# Nanobody design against an Achromatium SCP2 domain

Target, an SCP2 domain-containing protein from an unclassified Achromatium: MPYTRSCVSHYLTLPMQLLPQEVRYKIAAQILNMIFHKERNQGDLDFLENHQVRIALADANLDVLITLKNRQIYPITKDETPELTISGTIYDYLLLIAGREDPDTLFFQRRLSMQGDTGLGVHLKNFLAAIDYTTLPLGNFIQPTVNKGLSFYEWLM

Starting nanobody (VHH): QVQLQESGGGLVQAGGSLRLSCAASERTSSSYVVGWFRQGPGKEREFAAAIIGSRDTTYYADSVKGRFTISRDNDKNTVYLQMNSLKPDDTAVYYCAAIGFLDLNGGYSDSDYKYWGQGTQVTVSS

Predicted complex (target, then binder):
């Protein structure tokens, strides 16, 4: 079953994988800014200011390197070493965003993992744990896409 | 460096209750996962319960769900395991274990944890 989802994740992300890195990173950063709009404006992400975090989709071999400046998420397209990497599968990230799985449980089960700066990692984990995922301002576009994606992966099982 | 010390073990009759304590040498609340493992006579050490995060998210083995409750007191740097409705099969040495959150790579296996107490014996008689 995990290999089936991994193969599907690879094929579903092929159009994204064909894009130049700069374009992929800009798209990823825009999505993150939309998902966490409320939390950014409240200052909940200020611990990321001028730090470098890599977000990896392990089953699709895709990533983005990001930083925060003035409460806005920016991609880093230069070849720089991340201070922290968070990694997971597309399905598990979707479960997180949809509020269908608690982030502490995902880390406890090794479905999400972190590597790098311990202080930054503790702050990021505490940020993820503090979000009320049922009230995330995903809007009319992101929420249905996440729900359809989850239904599709679950159907493949 | 975290040092852990268990206490509260002892002899209890079936159906009884015990509360185990795990005292930590330093603050472990939001930066660490704390778990309880147990090893019965002639058995491998197995997961019983764990607590993580600022929201006190808890996890239990199926064999203890509904009977055991894990909790923590951040002011005392102590994690508790309340064990109710004890059965002879619960007889074991109970260990407290911890791992820093960033180093966490699974939490159900004893190999997932870095710091260990010396254990406290719990014996449940018929």
């Amino acid at each position: 079953m995990p290999y089936t989802r991994s193969c599907v994740s690879h094929y579903l992300t092929l159009p994204m994988q064909l894009l130049p890195q700069e374009v992929r990173y800009k798209i990823a950063a825009q999505i993150l800014n939309m998902i966490f709009h409320k939390e950014r404006n409240q200052g909940d992400l200020d611990f990321l200011e001028n730090h470098q975090v890599r977000i990896a989709l392990a089953d699709a071999n895709l990533d983005v390197l990001i930083t925060l400046k003035n409460r806005q998420i920016y991609p880093i397209t230069k070849d720089e070493t991340p201070e922290l990497t968070i990694s997971g599968t597309i399905y598990d990230y979707l479960l997180l965003i949809a509020g269908r799985e608690d982030p502490d449980t995902l880390f406890f089960q090794r479905r999400l993992s972190m590597q790098g700066d311990t202080g930054l990692g503790v702050h990021l984990k505490n940020f993820l744990a503090a979000i009320d995922y049922t009230t995330l301002p995903l809007g009319n576009f992101i929420q249905p896409t996440v729900n359809k994606g989850l239904s599709f992966y679950e159907w493949l099982m | 460096q975290v040092q852990l010390q268990e206490s509260g073990g002892g002899l209890v009759q079936a159906g009884g209750s015990l509360r185990l304590s795990c005292a930590a040498s330093e603050r472990t609340s939001s930066s660490y996962v704390v778990g309880w493992f147990r090893q019965g006579p002639g058995k491998e050490r197995e997961f019983a319960a764990a607590i993580i995060g600022s929201r006190d998210t808890t996890y239990y083995a199926d064999s203890v769900k509904g009977r055991f409750t894990i909790s923590r007191d951040n002011d005392k740097n102590t994690v508790y395991l309340q064990m109710n409705s004890l059965k002879p099969d619960d007889t074991a040495v109970y260990y407290c274990a911890a791992i820093g959150f960033l180093d966490l790579n699974g939490g159900y296996s004893d190999s997932d944890y870095k710091y260990w107490g010396q254990g406290t014996q719990v014996t449940v008689s018929s």

The target site combines helical residues, including D104, T105, F107, F108, T118, V122 and K125, with strand residue M114 and loop residues D102 and R110. All structures and binding changes here are computed, not measured. Numbering is sequential along each chain, with no antibody scheme. Mutations are always in the binder, and the starting design is the first lead.

## 1. G106Q, G107L, Y113H

Predicted binding by the G106Q/G107L/Y113H variant trails that of the current lead by far. These CDR3 mutations leave no reliable pose. In the lead, binder G106 and Y113 only graze the target, but G107 forms a backbone-to-backbone hydrogen bond with target F108. Replacing both glycines may distort the loop that presents it.

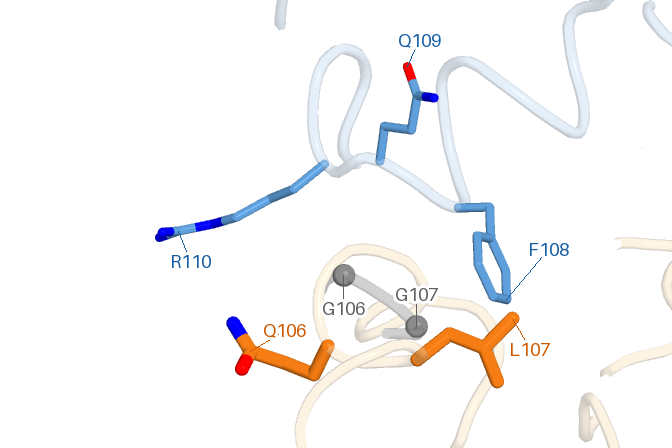
G106Q and G107L overlaid on the lead's pose near target F108, Q109 and R110, with old side chains gray, new ones orange and target residues blue. These views use one predicted model apiece and draw its polar contacts as dashes; the description keeps to bonds found in a majority of the models.

## 2. L102F, G107F, Y113W

In silico, L102F, G107F and Y113W should sharply lower affinity for the target. No dependable pose emerges. Binder L102 normally rests against target M114, G116 and T118. A rigid ring might crowd that patch, though the loss of binder G107 could equally be responsible.

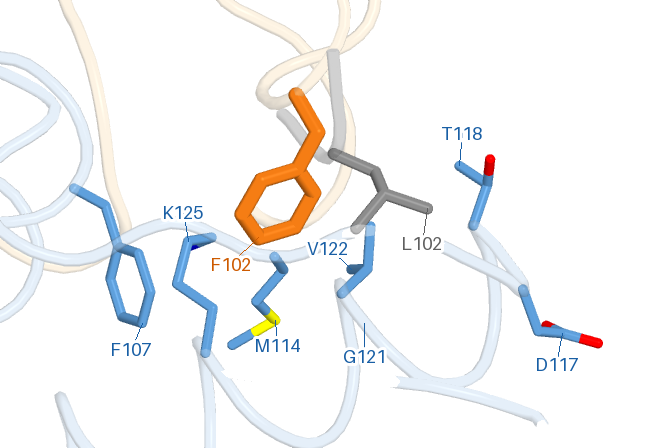
L102F beside target M114, T118 and G121.

## 3. F101L, Y113R

Introducing F101L and Y113R is predicted to lower binding greatly. The binder's placement becomes uncertain. In the lead, CDR3 residue F101 lies against target F107 and K125. Leucine offers less surface there, while arginine puts a charge near target F108, and the two effects cannot be separated.

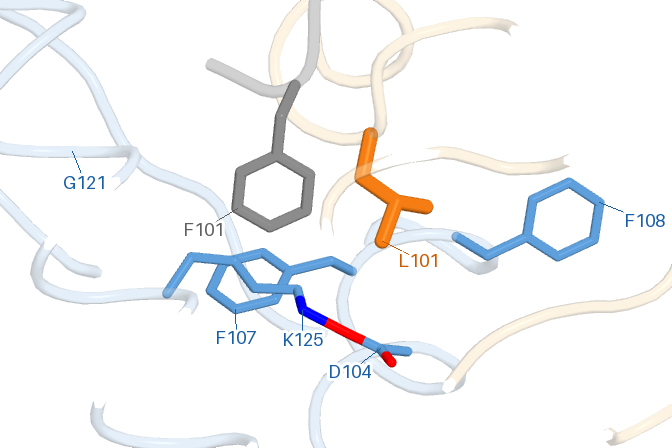
F101L near target F107, F108 and K125.

## 4. T57M, N105R

Once T57M and N105R are made, the binder is expected to grip the target about as tightly as the current lead does. In CDR2, M57 trades a hydrogen bond to target D104 for packing against D102 and D104. In CDR3, R105 swaps packing against target R110 for a hydrogen bond through its own backbone. These exchanges may balance, and neither is kept.

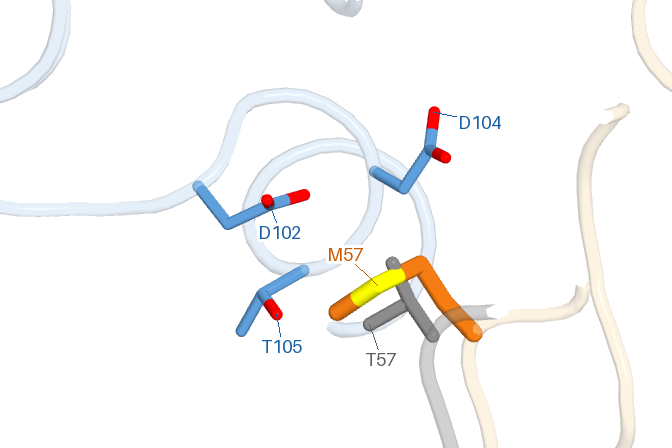
T57M beside target D102, D104 and T105.

## 5. S30G, G107A, Y108E

Together, S30G, G107A and Y108E greatly weaken predicted binding. The complex cannot be modelled with confidence. Binder S30 in CDR1 only brushes the target, whereas G107 and Y108 both engage target F108. Charged glutamate is probably a poor substitute for a ring against phenylalanine, and even alanine may restrict the neighbouring backbone.

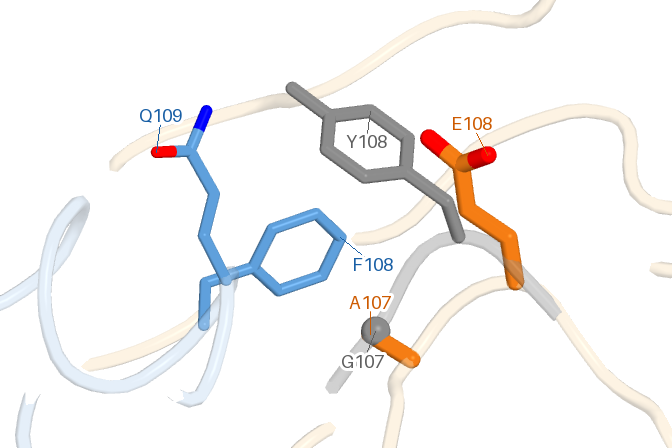
Y108E and G107A near target F108 and Q109.

## 6. F101H, N105S, G106M

Computed binding by the F101H/N105S/G106M variant falls far behind that of the current lead. No trustworthy pose shows why. Histidine is more polar than binder F101 and may suit target F107 less well, while serine shortens the side chain that meets target R110.

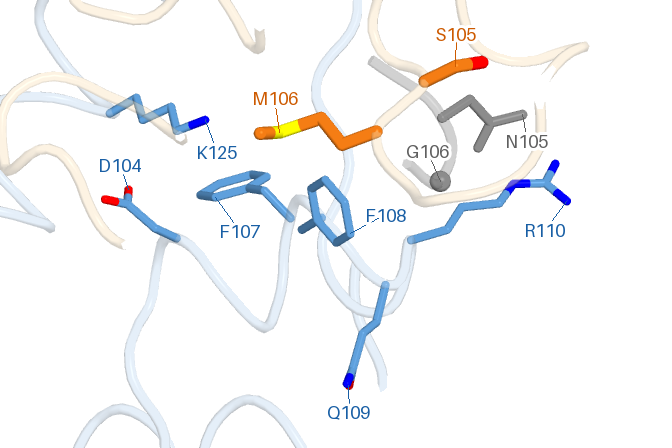
G106M and N105S overlaid on the lead's pose near target F107, F108 and R110.

## 7. G53S, Y59N, G106Y

In silico, G53S, Y59N and G106Y should lower affinity. Binder Y59 in CDR2 hydrogen-bonds to the backbone of target D104 and T105 and to the T105 side chain. The shorter N59 loses these bonds but still touches target F108. Binder S53 makes no lasting contact, and L102 leaves target M114. New contacts from binder Y106 to target F107, F108 and R110 apparently do not compensate.

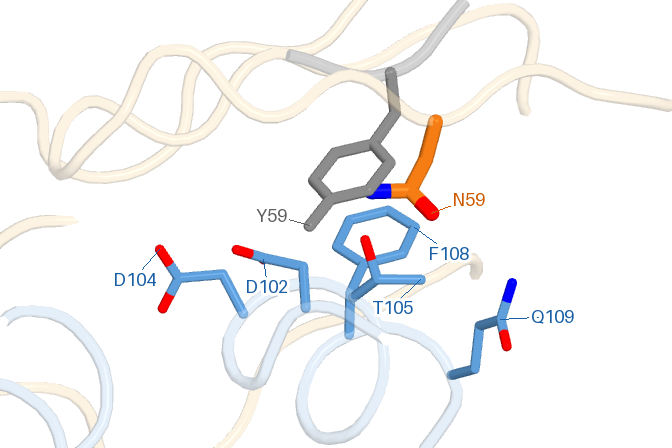
Y59N near target D104, T105 and F108.

## 8. T58A, L102G, N105G

Introducing T58A, L102G and N105G is expected to lower binding. The pose is unresolved. Binder T58 has no regular target partner, so the likelier cost lies in CDR3, where the glycines remove side chains facing target M114, T118 and R110 and may loosen the loop.

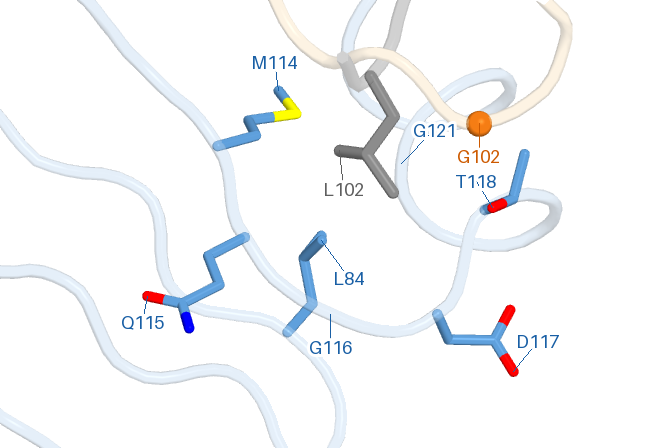
L102G overlaid on the lead's pose near target M114, G116 and T118.

## 9. G53Q, R55Y, G106N

With G53Q, R55Y and G106N made, the binder is predicted to grip far more loosely than the current lead does. No convincing pose is found. Binder R55 in CDR2 reaches the backbone of target A129 with a hydrogen bond that tyrosine may not reproduce. The lost glycines could also matter.

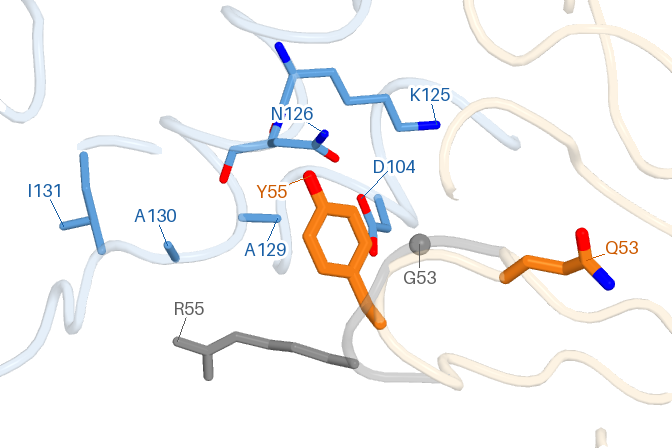
R55Y and G53Q overlaid on the lead's pose near target D104, K125 and A129.

## 10. Y59F, N105I, G107L

The combination of Y59F, N105I and G107L severely weakens modelled binding. Placement on the target is unreliable. Phenylalanine lacks the hydroxyl that binder Y59 offers to the target around T105, and isoleucine removes a polar group beside target R110. Replacing binder G107 again accompanies a large loss, though it is never tested alone.

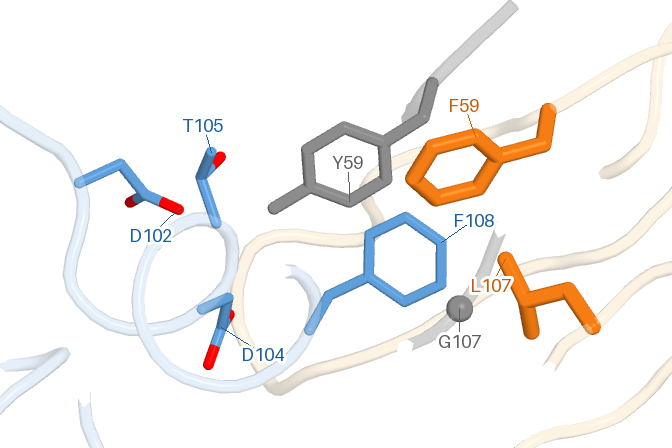
Y59F and G107L near target D104, T105 and F108.

## 11. T57S, G100H, F101L

Predicted binding by the T57S/G100H/F101L variant surpasses that of the current lead, and all three mutations carry forward. The pose shifts. Binder L101 moves from target F107 and K125 to D104, which binder L104 now also touches, while L102 gains target K125 and N126.

Binder S57 drops the hydrogen bond to target D104, R55 releases target A129, and H100 has no consistent contact. The gain may come from the rearrangement as a whole. F101L also appears in candidate 3, so its effect needs to be read in context.

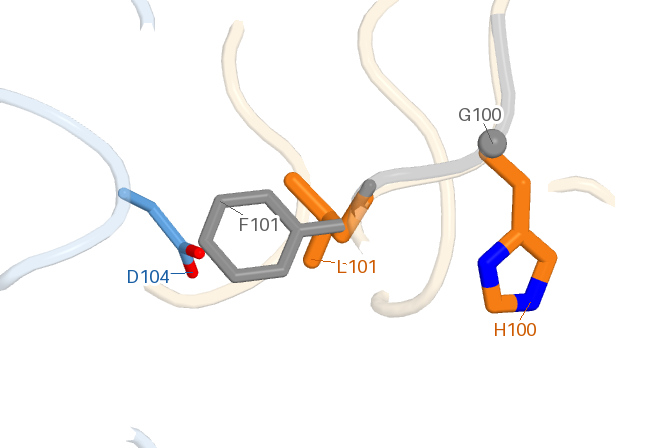
F101L and G100H near target D104, with the previous binder overlaid on the new pose.

## 12. S57R, L104V

In silico, S57R and L104V should lower affinity substantially. Binder R57 gains a salt bridge with target D102. The shorter V104 in CDR3 keeps target F107, F108 and K125 but loses D104, and binder N105 loses its hydrogen bond to the target M114 backbone. These losses may outweigh the salt bridge, but hardly explain so large a drop.

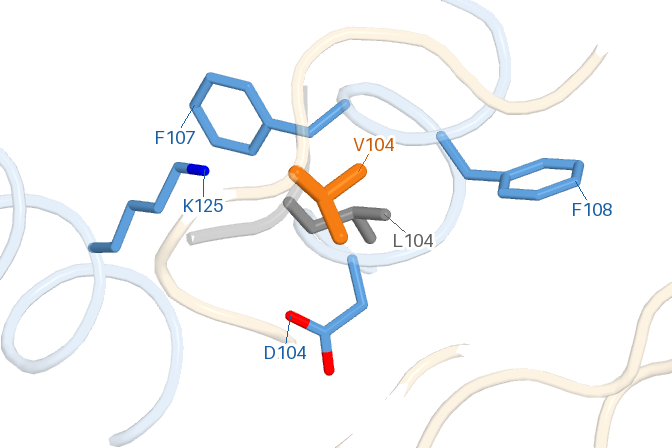
L104V beside target D104, F107, F108 and K125.

## 13. L101F, L102M

Introducing L101F and L102M is predicted to raise binding, and this candidate becomes the lead. The pose shifts again. Restored binder F101 leaves target D104 to nestle among F107, M114, G121, V122 and K125. Binder M102 moves from around target K125 to M114, Q115, G116 and T118. A broad ring beside a flexible nonpolar chain plausibly fits this surface well.

Binder R55 regains the target A129 backbone and S57 hydrogen-bonds to target D102, although binder L104 gives up target D104, F107 and K125.

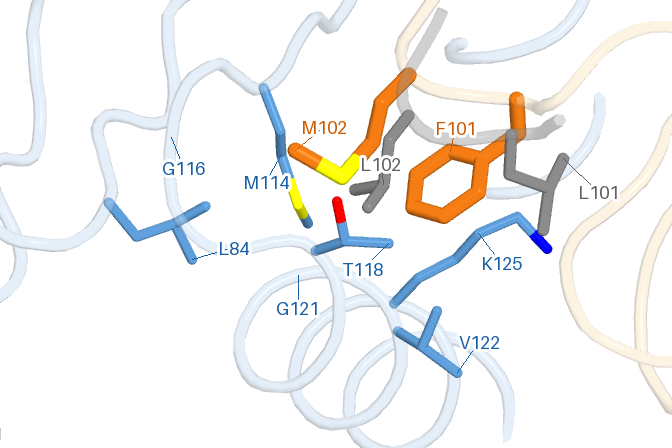
L102M and L101F near target M114, T118, V122 and K125, with the previous binder overlaid on the new pose.

## 14. S57T, M102A, Y108T

Once S57T, M102A and Y108T are made, the binder is expected to grip much more loosely than the current lead does. No pose can be trusted. Threonine works at binder position 57 in the starting design, so suspicion falls on the smaller side chains now offered to target M114 and F108.

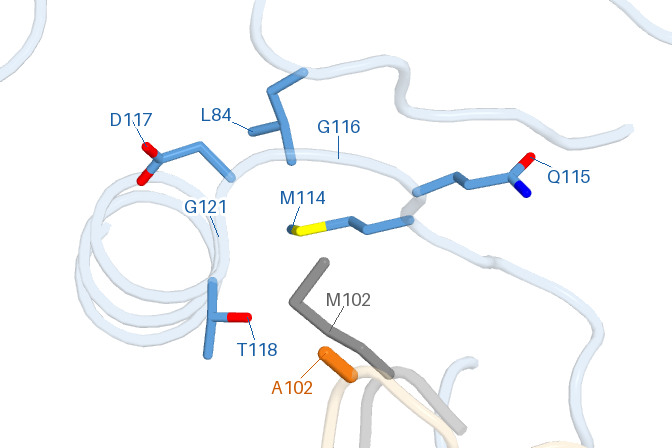
M102A overlaid on the lead's pose near target M114, Q115 and T118.

## 15. S57R, G106D

Jointly, S57R and G106D have essentially no effect on predicted binding, and the lead stays. Binder R57 replaces serine's hydrogen bonds to target D102 and D104 with a salt bridge to D102, perhaps an even trade. Binder D106 merely skims target F108.

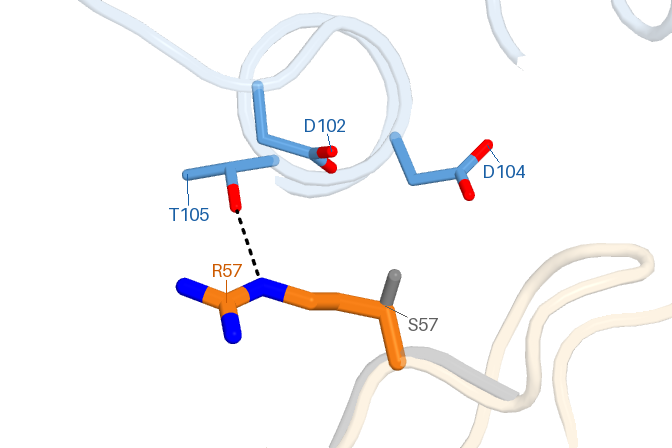
S57R beside target D102, D104 and T105.

## 16. I52T, L104V, G106D

Computed binding by the I52T/L104V/G106D variant exceeds that of the current lead, which it replaces. In CDR2, T52 largely gives up isoleucine's packing against target D104, F108 and K125. Binder V104 preserves contact with target F108 and a backbone hydrogen bond to R110, while D106 stays peripheral. The backbone of binder S30 gains a hydrogen bond to target K125.

These contacts do not clearly explain the gain. Valine here meets a different pose from that in candidate 12, which may be why it is tolerated.

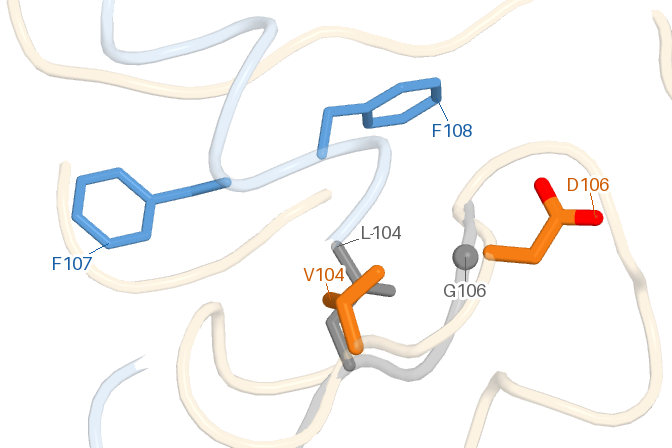
L104V and G106D near target F107 and F108.

## 17. S57L, F101Y

In silico, S57L and F101Y should lower affinity steeply. Binder L57 touches target D102 and D104 but cannot hydrogen-bond to them. Binder Y101 bonds to the backbone of target G121 and V122 yet loses F107. Binder S31 also leaves target V122, while Y108 gains target Q109. The added hydroxyl may unseat the ring, though leucine beside two acids could share the blame.

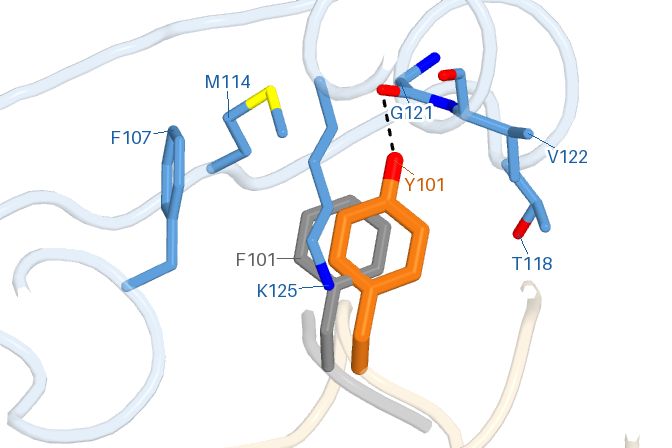
F101Y among target F107, M114, G121, V122 and K125.

## 18. D103P, Y108S

Introducing D103P and Y108S is expected to lower binding drastically. The binder has no reliable pose. Serine removes the binder ring lying against target F108. Binder D103 is only marginally in contact with target R110, but proline could reshape CDR3.

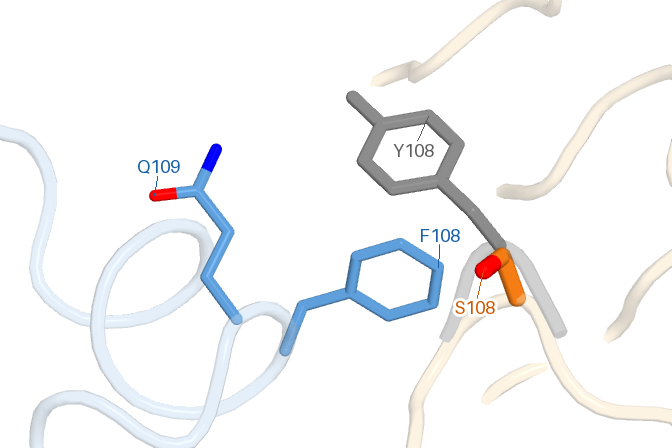
Y108S near target F108 and Q109.

## What the predictions favor

The best design is candidate 16, which has a confidently modelled interface and far better predicted binding than the start. It carries I52T, T57S, G100H, L102M, L104V and G106D.

Final sequence: QVQLQESGGGLVQAGGSLRLSCAASERTSSSYVVGWFRQGPGKEREFAAAITGSRDSTYYADSVKGRFTISRDNDKNTVYLQMNSLKPDDTAVYYCAAIHFMDVNDGYSDSDYKYWGQGTQVTVSS

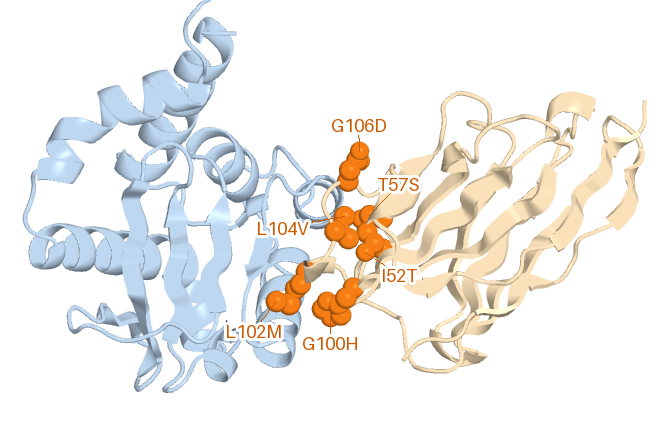
The final complex, with the target pale blue, the binder pale orange and side chains that differ from the start as orange spheres.

Every candidate combines mutations, so preferences at single positions are inferences. The predictions favor surrounding target F108 with nonpolar and aromatic side chains: binder V33, F47, A50, Y59, V104 and Y108, with G107 supplying a backbone hydrogen bond. In the final pose, they favor phenylalanine at binder 101 against target F107, M114 and V122, and a sizeable aliphatic residue such as methionine at 102, beside target M114 and T118. Binder H100 also meets target T118.

Around this core, they favor polar partners: binder S57 for target D102 and D104, the Y59 hydroxyl for target T105, R55 for the target A129 backbone, and N105 for target R110. Binder position 57 tolerates several side chains, but a salt bridge there brings no evident predicted gain.

The models argue against replacing binder G107, Y59 or Y108, stripping position 102 to glycine or alanine, and putting a polar ring at 101.